The target was a bacterial pseudouridine synthase, or possibly one domain of it: MGYFQEKNKVRLNKWIASQGICSRREADRLIEAGKVTVNGEAVTSLGTKINPYKDKVGYTFDPESFRSAKTTVVLNKPDGFVVTASEEEGANIYSLTAGLPDDCRPVGRLDKDSSGIIILTNDTSLPAKIIGEGTHCEKEYFVKTTLTISDPALDKLRHGVKILDDTTLPARIRRESADSFYITLVEGKNRQIRRMCRKVGASVETLIRVRIGNVRIGNLQSGQWRQLTPEELSYFDGL

The starting binder was a nanobody of 113 residues: DVQLQASGGGSVQAGGSLRLSCVASQNISSIEVLGWYRQVPGSQRERVALIFKKTKIYAGSVEGRFTISRDNAKNSIYLQMNNLKPEDSAVYYCRADDKKPYWGQGTQVTVSS

Predicted complex (target, then binder):
Amino acid sequence: MGYFQEKNKVRLNKWIASQGICSRREADRLIEAGKVTVNGEAVTSLGTKINPYKDKVGYTFDPESFRSAKTTVVLNKPDGFVVTASEEEGANIYSLTAGLPDDCRPVGRLDKDSSGIIILTNDTSLPAKIIGEGTHCEKEYFVKTTLTISDPALDKLRHGVKILDDTTLPARIRRESADSFYITLVEGKNRQIRRMCRKVGASVETLIRVRIGNVRIGNLQSGQWRQLTPEELSYFDGL
Amino acid sequence: DVQLQASGGGSVQAGGSLRLSCVASQNISSIEVLGWYRQVPGSQRERVALIFKKTKIYAGSVEGRFTISRDNAKNSIYLQMNNLKPEDSAVYYCRADDKKPYWGQGTQVTVSS
Repeated sequence: MGYFQEKNKVRLNKWIASQGICSRREADRLIEAGKVTVNGEAVTSLGTKINPYKDKVGYTFDPESFRSAKTTVVLNKPDGFVVTASEEEGANIYSLTAGLPDDCRPVGRLDKDSSGIIILTNDTSLPAKIIGEGTHCEKEYFVKTTLTISDPALDKLRHGVKILDDTTLPARIRRESADSFYITLVEGKNRQIRRMCRKVGASVETLIRVRIGNVRIGNLQSGQWRQLTPEELSYFDGL
Repeated sequence: DVQLQASGGGSVQAGGSLRLSCVASQNISSIEVLGWYRQVPGSQRERVALIFKKTKIYAGSVEGRFTISRDNAKNSIYLQMNNLKPEDSAVYYCRADDKKPYWGQGTQVTVSS
């Protein structure tokens, strides 16, 4: 018993988050509010550790109801709309997503002059899984250039090019036509694809994000949004 | 500072048509985003149709039945609603997004089966 006690202990907020109920930060708020019990006793001390093999964590609320209150959607953002926290900018994504809960926020960004899918959620556990450092969540883009792009130029993009102060990671590229291709990235430097194309002498005409992990644009029309499917949500739980 | 006055609501049987109008107090030619939204009591307001530049965006439930348009000379926004269904019953609000959102007062649409 004693020799495994410290080795098997986990921060209570981390354990709650691992159960898919909420984020670690949200778990701390629930703990502080006295809504979490350990072995039948309310625990309010932040930083409490538990042994998940021996301790019994309980709640004064129904965790299934708490989870079912979360909303996660994917929006096909039109070109010209900004991703912003403020509704005070002219054409912004909140014009398109009226009817969602007020605490639904975009996960990551998409340039004003880019289009395609962006996820919005009030589930505070999802952003780190999608855009967090080291997650390696794939994002796939359709790129149309203003002029023909050569095969040697695409090969340079595949191997990486120096932009800003860094060399881009190897990228998977599939040519679609003389002036278009799909590119898959696991990183998101500022205006990365546009900067990469400039480095190989190409200029981007159209840039559309068509996939985030297993969430695909599919037949989702410009300016429309839909809820993520249970399968799509499960994918991010596995990351 | 944009005042919006919505009108044209009313009662109609299913399958019928209505045309909503929204008159702005100012020139709308420079306004980038114009739209129609609707709200059923107890529900959140939802986007029905929106104009951004030359692009028109519709809710899936109304696509093919509703048409949004603008007339800059009359400072007006319209929503032509065809083949109306009971589930289209709501208060309809026009909206103009300039530097911030501006809303009309709403007009009631009631579709009876």

The site centered on the target's helical Ser95 and Leu96, flanked by loops carrying Pro78 to Phe81, Glu88 to Ala91 and Ala98 to Asp102, and by a strand beginning at Gly223 and Gln224. The nanobody met it with both its CDR loops and its framework. Residues are numbered sequentially along each chain, with no antibody numbering scheme.

Every structure and outcome here was computed, and none was confirmed by experiment. Each design was built on the best one so far, called the reference, and compared with it.

The first design carried Phe52→Ser in CDR2, where the phenylalanine lay against the target's Gly80, Phe81 and Ala91. The mutation was expected to weaken binding greatly, and it was dropped. No reliable pose emerged for the variant. A small, polar serine probably could not cover the nonpolar patch that the ring had occupied.

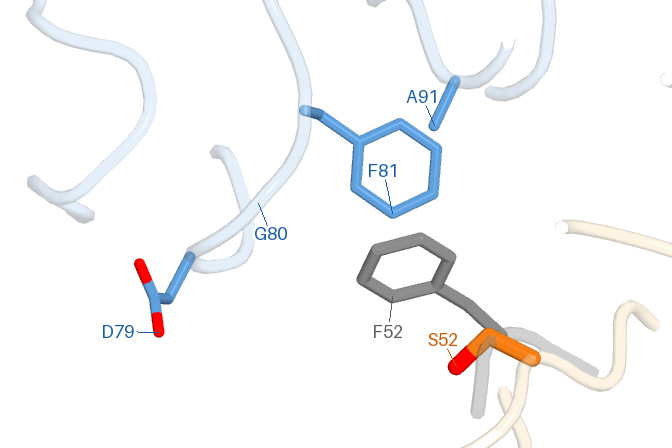
Phe52→Ser on the earlier pose, with the old side chain in gray, the new one in orange and the target's Asp79, Gly80, Phe81 and Ala91 in blue. Only one of the repeated predictions is pictured each time, with dashes for its possible hydrogen bonds; the text follows the consensus of the predictions, so the two can differ.

Arg95→Leu changed a CDR3 residue that only grazed the target's Ser95. In simulations, this variant was predicted to bind far less favorably than the reference and could not be placed with confidence. So slight a contact does not explain the loss, though leucine gave up both the charge and the hydrogen bond donors of arginine.

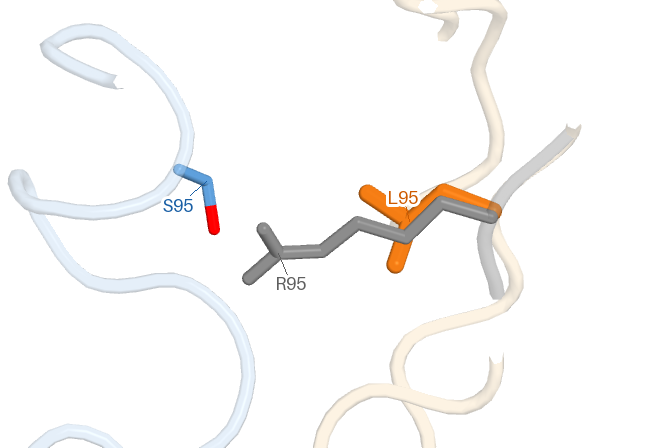
Arg95→Leu on the earlier pose, beside the target's Ser95.

Arg95→Gln put a neutral, polar side chain in place of the same arginine at the edge of the target's Ser95. The prediction was for severely impaired binding, again with no dependable pose. Polarity alone was evidently not enough, which suggested that arginine's reach or positive charge mattered. The arginine stayed.

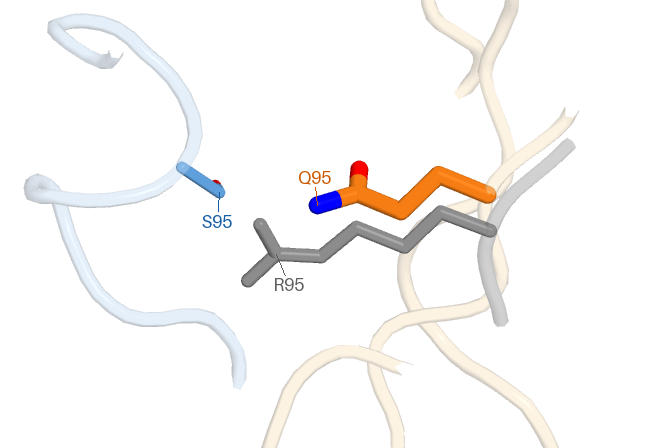
Arg95→Gln beside the target's Ser95.

Further along CDR3 came Lys99→Tyr, at a lysine that brushed the target's Glu88, Glu89 and Gly90. This design was predicted to bind much more loosely, and its position on the target was uncertain. Opposite charges attract without close packing, so the lysine may have been useful simply by sitting near two glutamates.

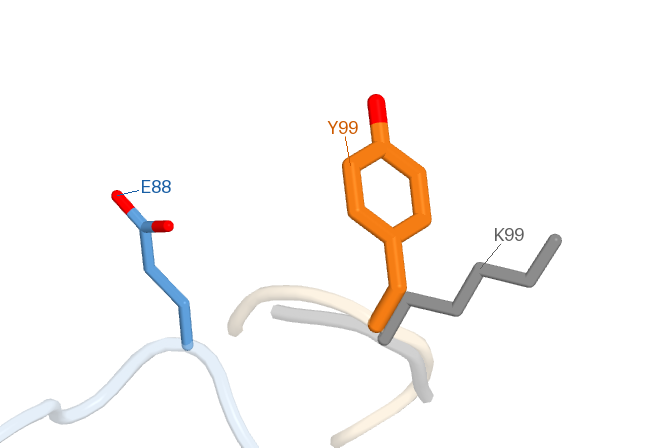
Lys99→Tyr on the earlier pose, near the target's Glu88.

Lys99→Thr placed a much smaller residue beside that acidic loop. Given this mutation, the variant was expected to fall far short of the reference, and it had no trustworthy pose. A large and a small neutral side chain had fared alike, pointing to the lost charge as the likelier cause. The starting sequence remained the reference.

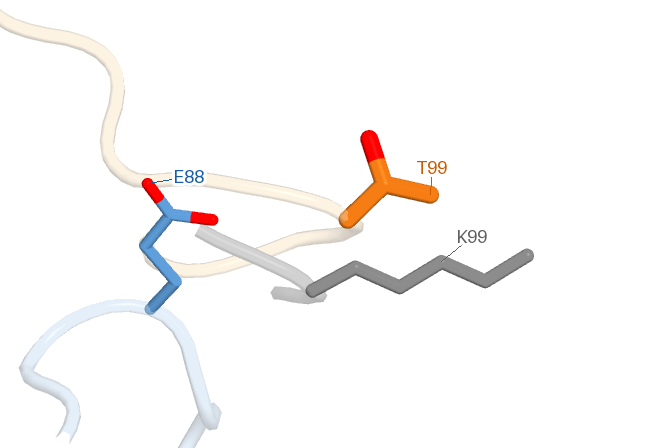
Lys99→Thr near the target's Glu88.

In CDR1, Val33→Leu lengthened a side chain that rested on the target's Ala91. It was expected to improve binding greatly, and the design became the new reference. Leucine still rested on Ala91, but contacts changed elsewhere. The binder's Arg47 gained a hydrogen bond to the backbone of the target's Leu96, and its Ile57 now packed against the target's Phe81 and Leu96, while its Gln44 left the target's Gly99. The extra carbon may have seated the whole nanobody a little better.

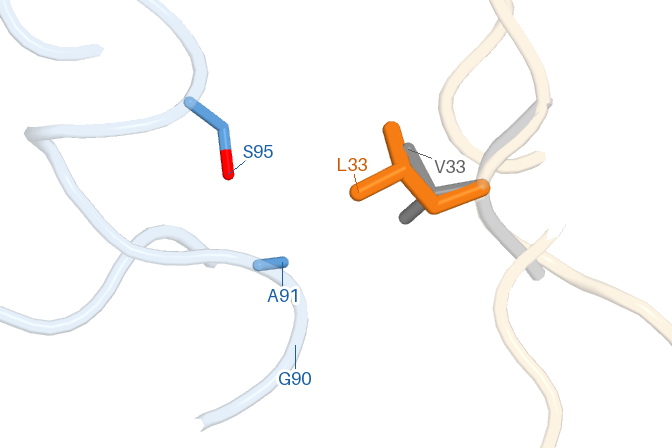
Val33→Leu with the old binder laid onto the new pose, showing the target's Gly90, Ala91 and Ser95.

With Leu33 in place, Leu50→Ser altered a CDR2 residue that packed against the target's Ser95. The variant was modelled as binding far less favorably and was set aside. The nanobody took up a different pose, in which the new serine hardly reached the target's Ser95. Serine may have been too small to support the original arrangement.

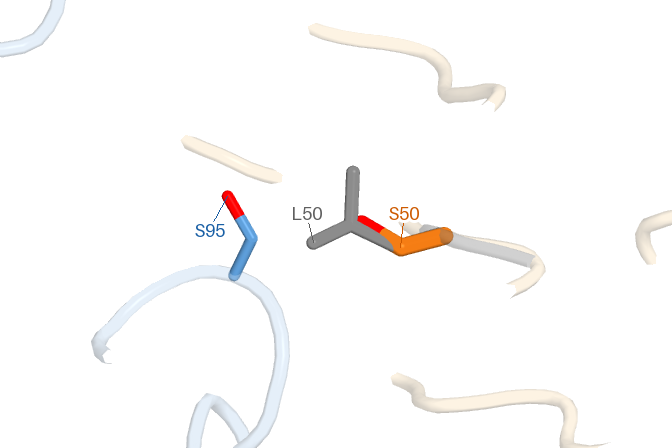
Leu50→Ser with the old binder laid onto the new pose, beside the target's Ser95.

Leu50→Phe swapped that leucine, lying against the target's Ser95, for an aromatic ring. Predicted binding suffered badly, and no convincing pose was found, so leucine was kept. The space facing the target's helix was probably too tight for a large, rigid side chain.

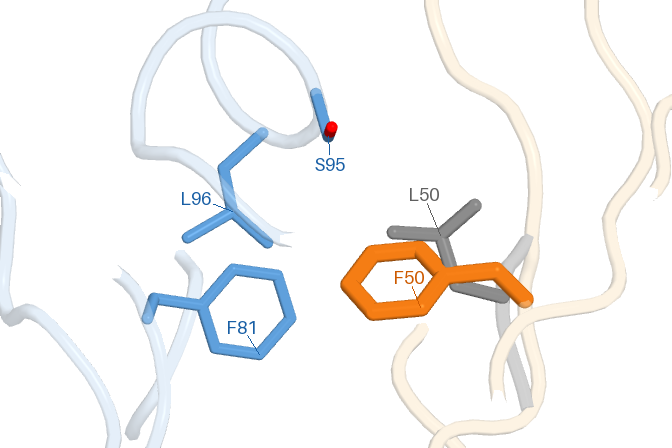
Leu50→Phe on the earlier pose, with the target's Phe81, Ser95 and Leu96.

Next was Tyr58→Asn, also in CDR2. In the reference, the tyrosine made only glancing contact with the target's Gln224. The variant was predicted to bind more tightly and took over as the reference. Asn58 formed a backbone hydrogen bond to Gln224, as the tyrosine had in the starting design. The binder's Arg47 also gained packing against the target's Leu96, and its Ile57 against the target's Pro78. Since the bond came from the main chain, asparagine probably helped indirectly, by letting this stretch settle against the target.

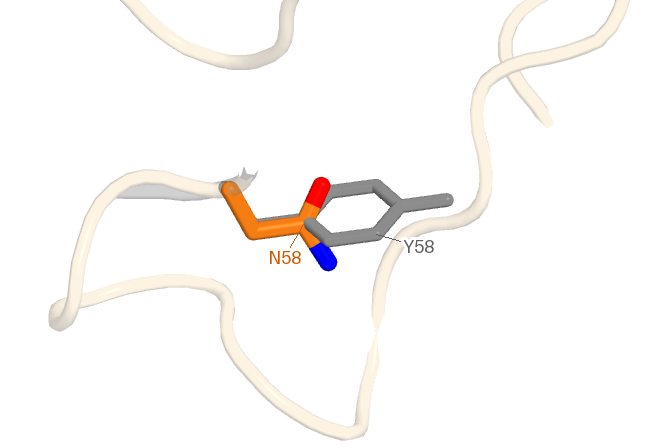
Tyr58→Asn, with no target residue close enough to be drawn.

On the reference carrying Leu33 and Asn58, Ile57→Leu reshaped a side chain that touched the target's Pro78, Phe81, Leu96 and Gly223. This variant was expected to surpass the reference, and the mutation was carried forward. Leucine kept the first three contacts but lost Gly223, and the binder's Leu50 came away from the target's Phe81. The contacts alone do not explain the gain. Leucine branches farther from the backbone than isoleucine does, which may have suited this hydrophobic cluster.

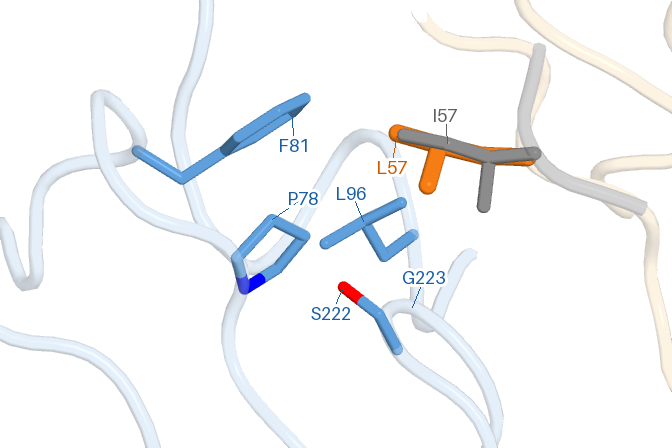
Ile57→Leu among the target's Pro78, Phe81, Leu96, Ser222 and Gly223.

Leu33→Phe revisited the CDR1 position that sat on the target's Ala91. It was expected to weaken binding greatly and was not kept. The ring reached more of the target, touching Phe81, Gly90, Ala91 and Ser95. However, the target's Ser95 lost both its packing with the binder's Leu50 and a hydrogen bond that the binder's Arg95 made in the reference. The ring seemed to win its own contacts by crowding out those of its neighbors.

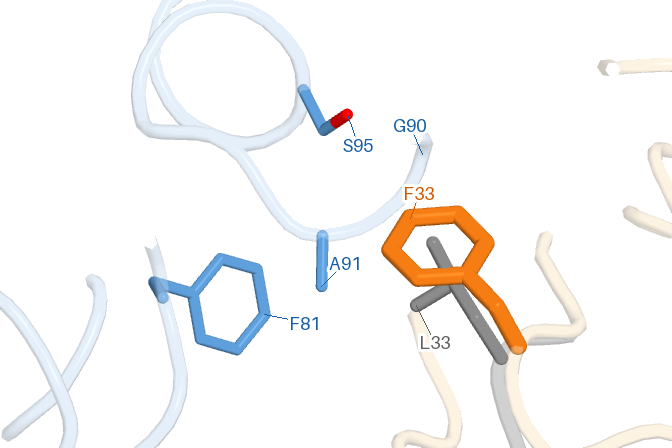
Leu33→Phe with the target's Phe81, Gly90, Ala91 and Ser95.

Asp97→Gln removed a negative charge from CDR3. The aspartate had hydrogen bonded to the target's Ser95 in the starting design, but in the reference it merely skimmed the target's Gly90. In simulations, the variant's computed binding was about as favorable as that of the reference, which stayed unchanged. Glutamine did pack against Gly90, but that contact apparently added little.

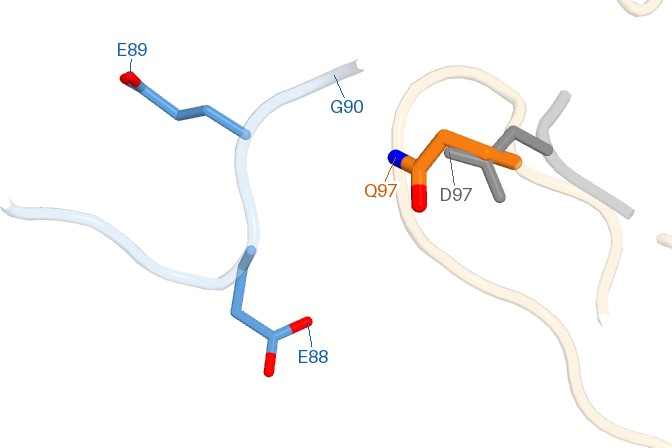
Asp97→Gln beside the target's Glu88, Glu89 and Gly90.

Phe52→Met offered a flexible, hydrophobic side chain in place of the ring lying on the target's Gly80, Phe81 and Ala91. Computed binding was strongly impaired, and the design was dropped. The pose shifted, leaving methionine against the target's Pro170, outside the original site. The binder's Arg47 lost its main-chain hydrogen bond with the target's Ala98, and its Glu63 lost a bond to the target's Gln224. Hydrophobicity alone seemed insufficient, so the flat ring was probably what held this position in place.

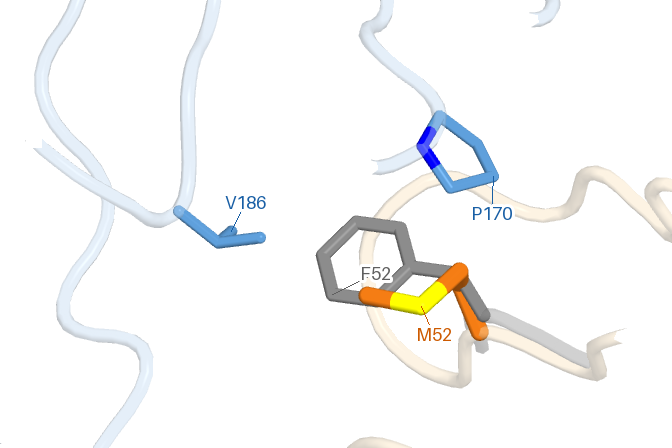
Phe52→Met with the old binder laid onto the new pose, showing the target's Pro170 and Val186.

Leu50→Asn brought a polar residue of roughly leucine's shape to the contact with the target's Ser95. This design was predicted to bind much like the reference and did not replace it. Asparagine only lightly touched the target's Ser95 and Leu96. The binder's Leu33 picked up the target's Phe81, while its Arg47 lost the hydrogen bond to the backbone of the target's Leu96. Size may have mattered more than polarity here, although serine and phenylalanine had been tried on an earlier reference.

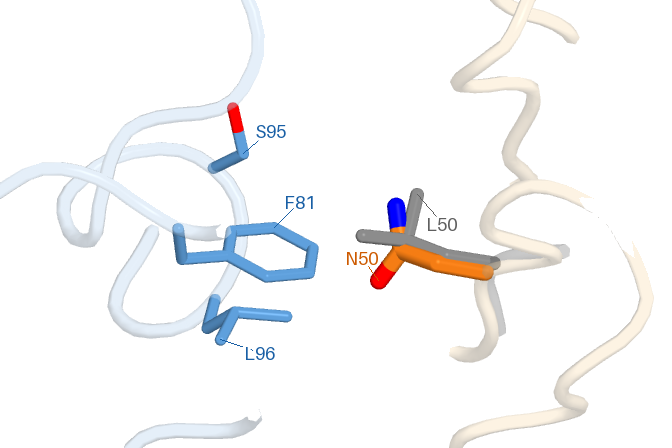
Leu50→Asn with the target's Phe81, Ser95 and Leu96.

Phe52→Pro put a compact, rigid residue where the aromatic ring met the target's Gly80, Phe81 and Ala91. The variant was expected to fall far short of the reference, and no credible pose was obtained, so phenylalanine stayed. Like serine and methionine, proline lacked a broad aromatic face, and it may also have strained the CDR2 backbone.

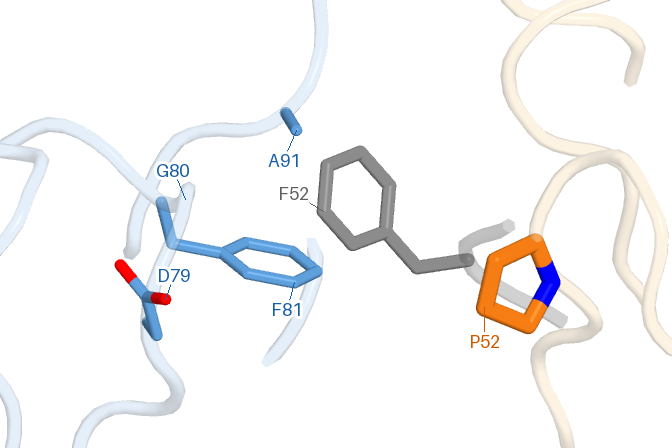
Phe52→Pro on the earlier pose, with the target's Asp79, Gly80, Phe81 and Ala91.

Leu50→Val shortened the side chain facing the target's Ser95 by one carbon. It was expected to leave binding about as it was, and leucine was retained. Valine made only faint contact with the target's Ser95 and Leu96. The binder's Leu33 again gained the target's Phe81, while its Arg95 lost the hydrogen bond to the target's Ser95. As with asparagine, a gain and a loss may have roughly canceled around a medium-sized residue.

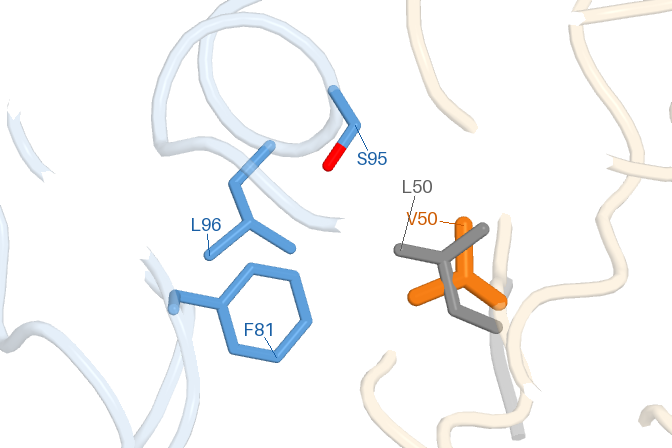
Leu50→Val with the target's Phe81, Ser95 and Leu96.

Asn58→Thr changed the residue whose backbone hydrogen bonded to the target's Gln224. In simulations, the variant was predicted to bind less favorably than the reference, so asparagine was kept. Threonine made the same bond, leaving the decline unexplained by contacts. Asparagine, favored over both tyrosine and threonine, may simply have suited the local backbone shape.

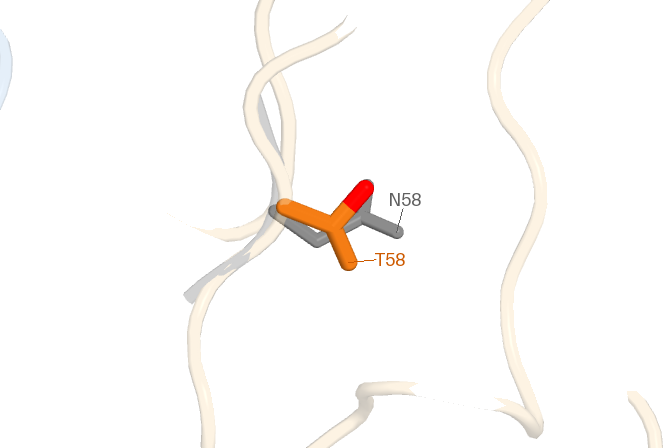
Asn58→Thr, with no target residue near enough to be shown.

The best design overall combined Val33→Leu, Tyr58→Asn and Ile57→Leu. It was predicted to bind far better than the starting nanobody, with a confidently modelled interface.

Its sequence was: DVQLQASGGGSVQAGGSLRLSCVASQNISSIELLGWYRQVPGSQRERVALIFKKTKLNAGSVEGRFTISRDNAKNSIYLQMNNLKPEDSAVYYCRADDKKPYWGQGTQVTVSS

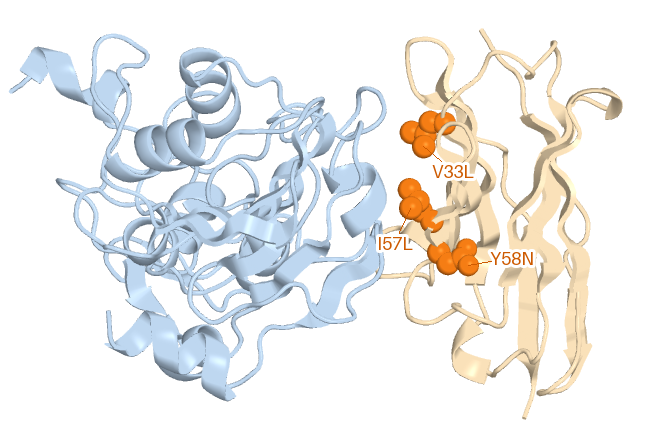
The final complex, with the target in pale blue, the binder in pale orange and the side chains that differ from the start as orange spheres.

For this target, the predictions favor well-fitted nonpolar side chains over the patch around its Phe81. The binder's position 52 wants phenylalanine across the target's Gly80, Phe81 and Ala91. Leucine is preferred at 33, against the target's Ala91, and at 57, against its Pro78, Phe81 and Leu96. Position 50, facing the target's Ser95, accepts a medium-sized residue such as leucine, valine or asparagine.

Hydrogen bonds complete the modelled interface. The binder's Tyr37, Arg45 and Arg47 engage the target's backbone at Ser95, Leu96, Ala98, Gly99 and Gly223, and its Glu63 meets the target's Gln224, though these framework residues were never varied. The predictions also favor asparagine at the binder's position 58, arginine at 95 near the target's Ser95, and lysine at 99, which began beside the target's acidic loop. Position 97 takes aspartate or glutamine about equally well.

The changes they disfavor are removing the ring at 52, adding one at 33 or 50, shrinking 50 to serine, putting threonine at 58, and giving up the positive side chain at 95 or 99.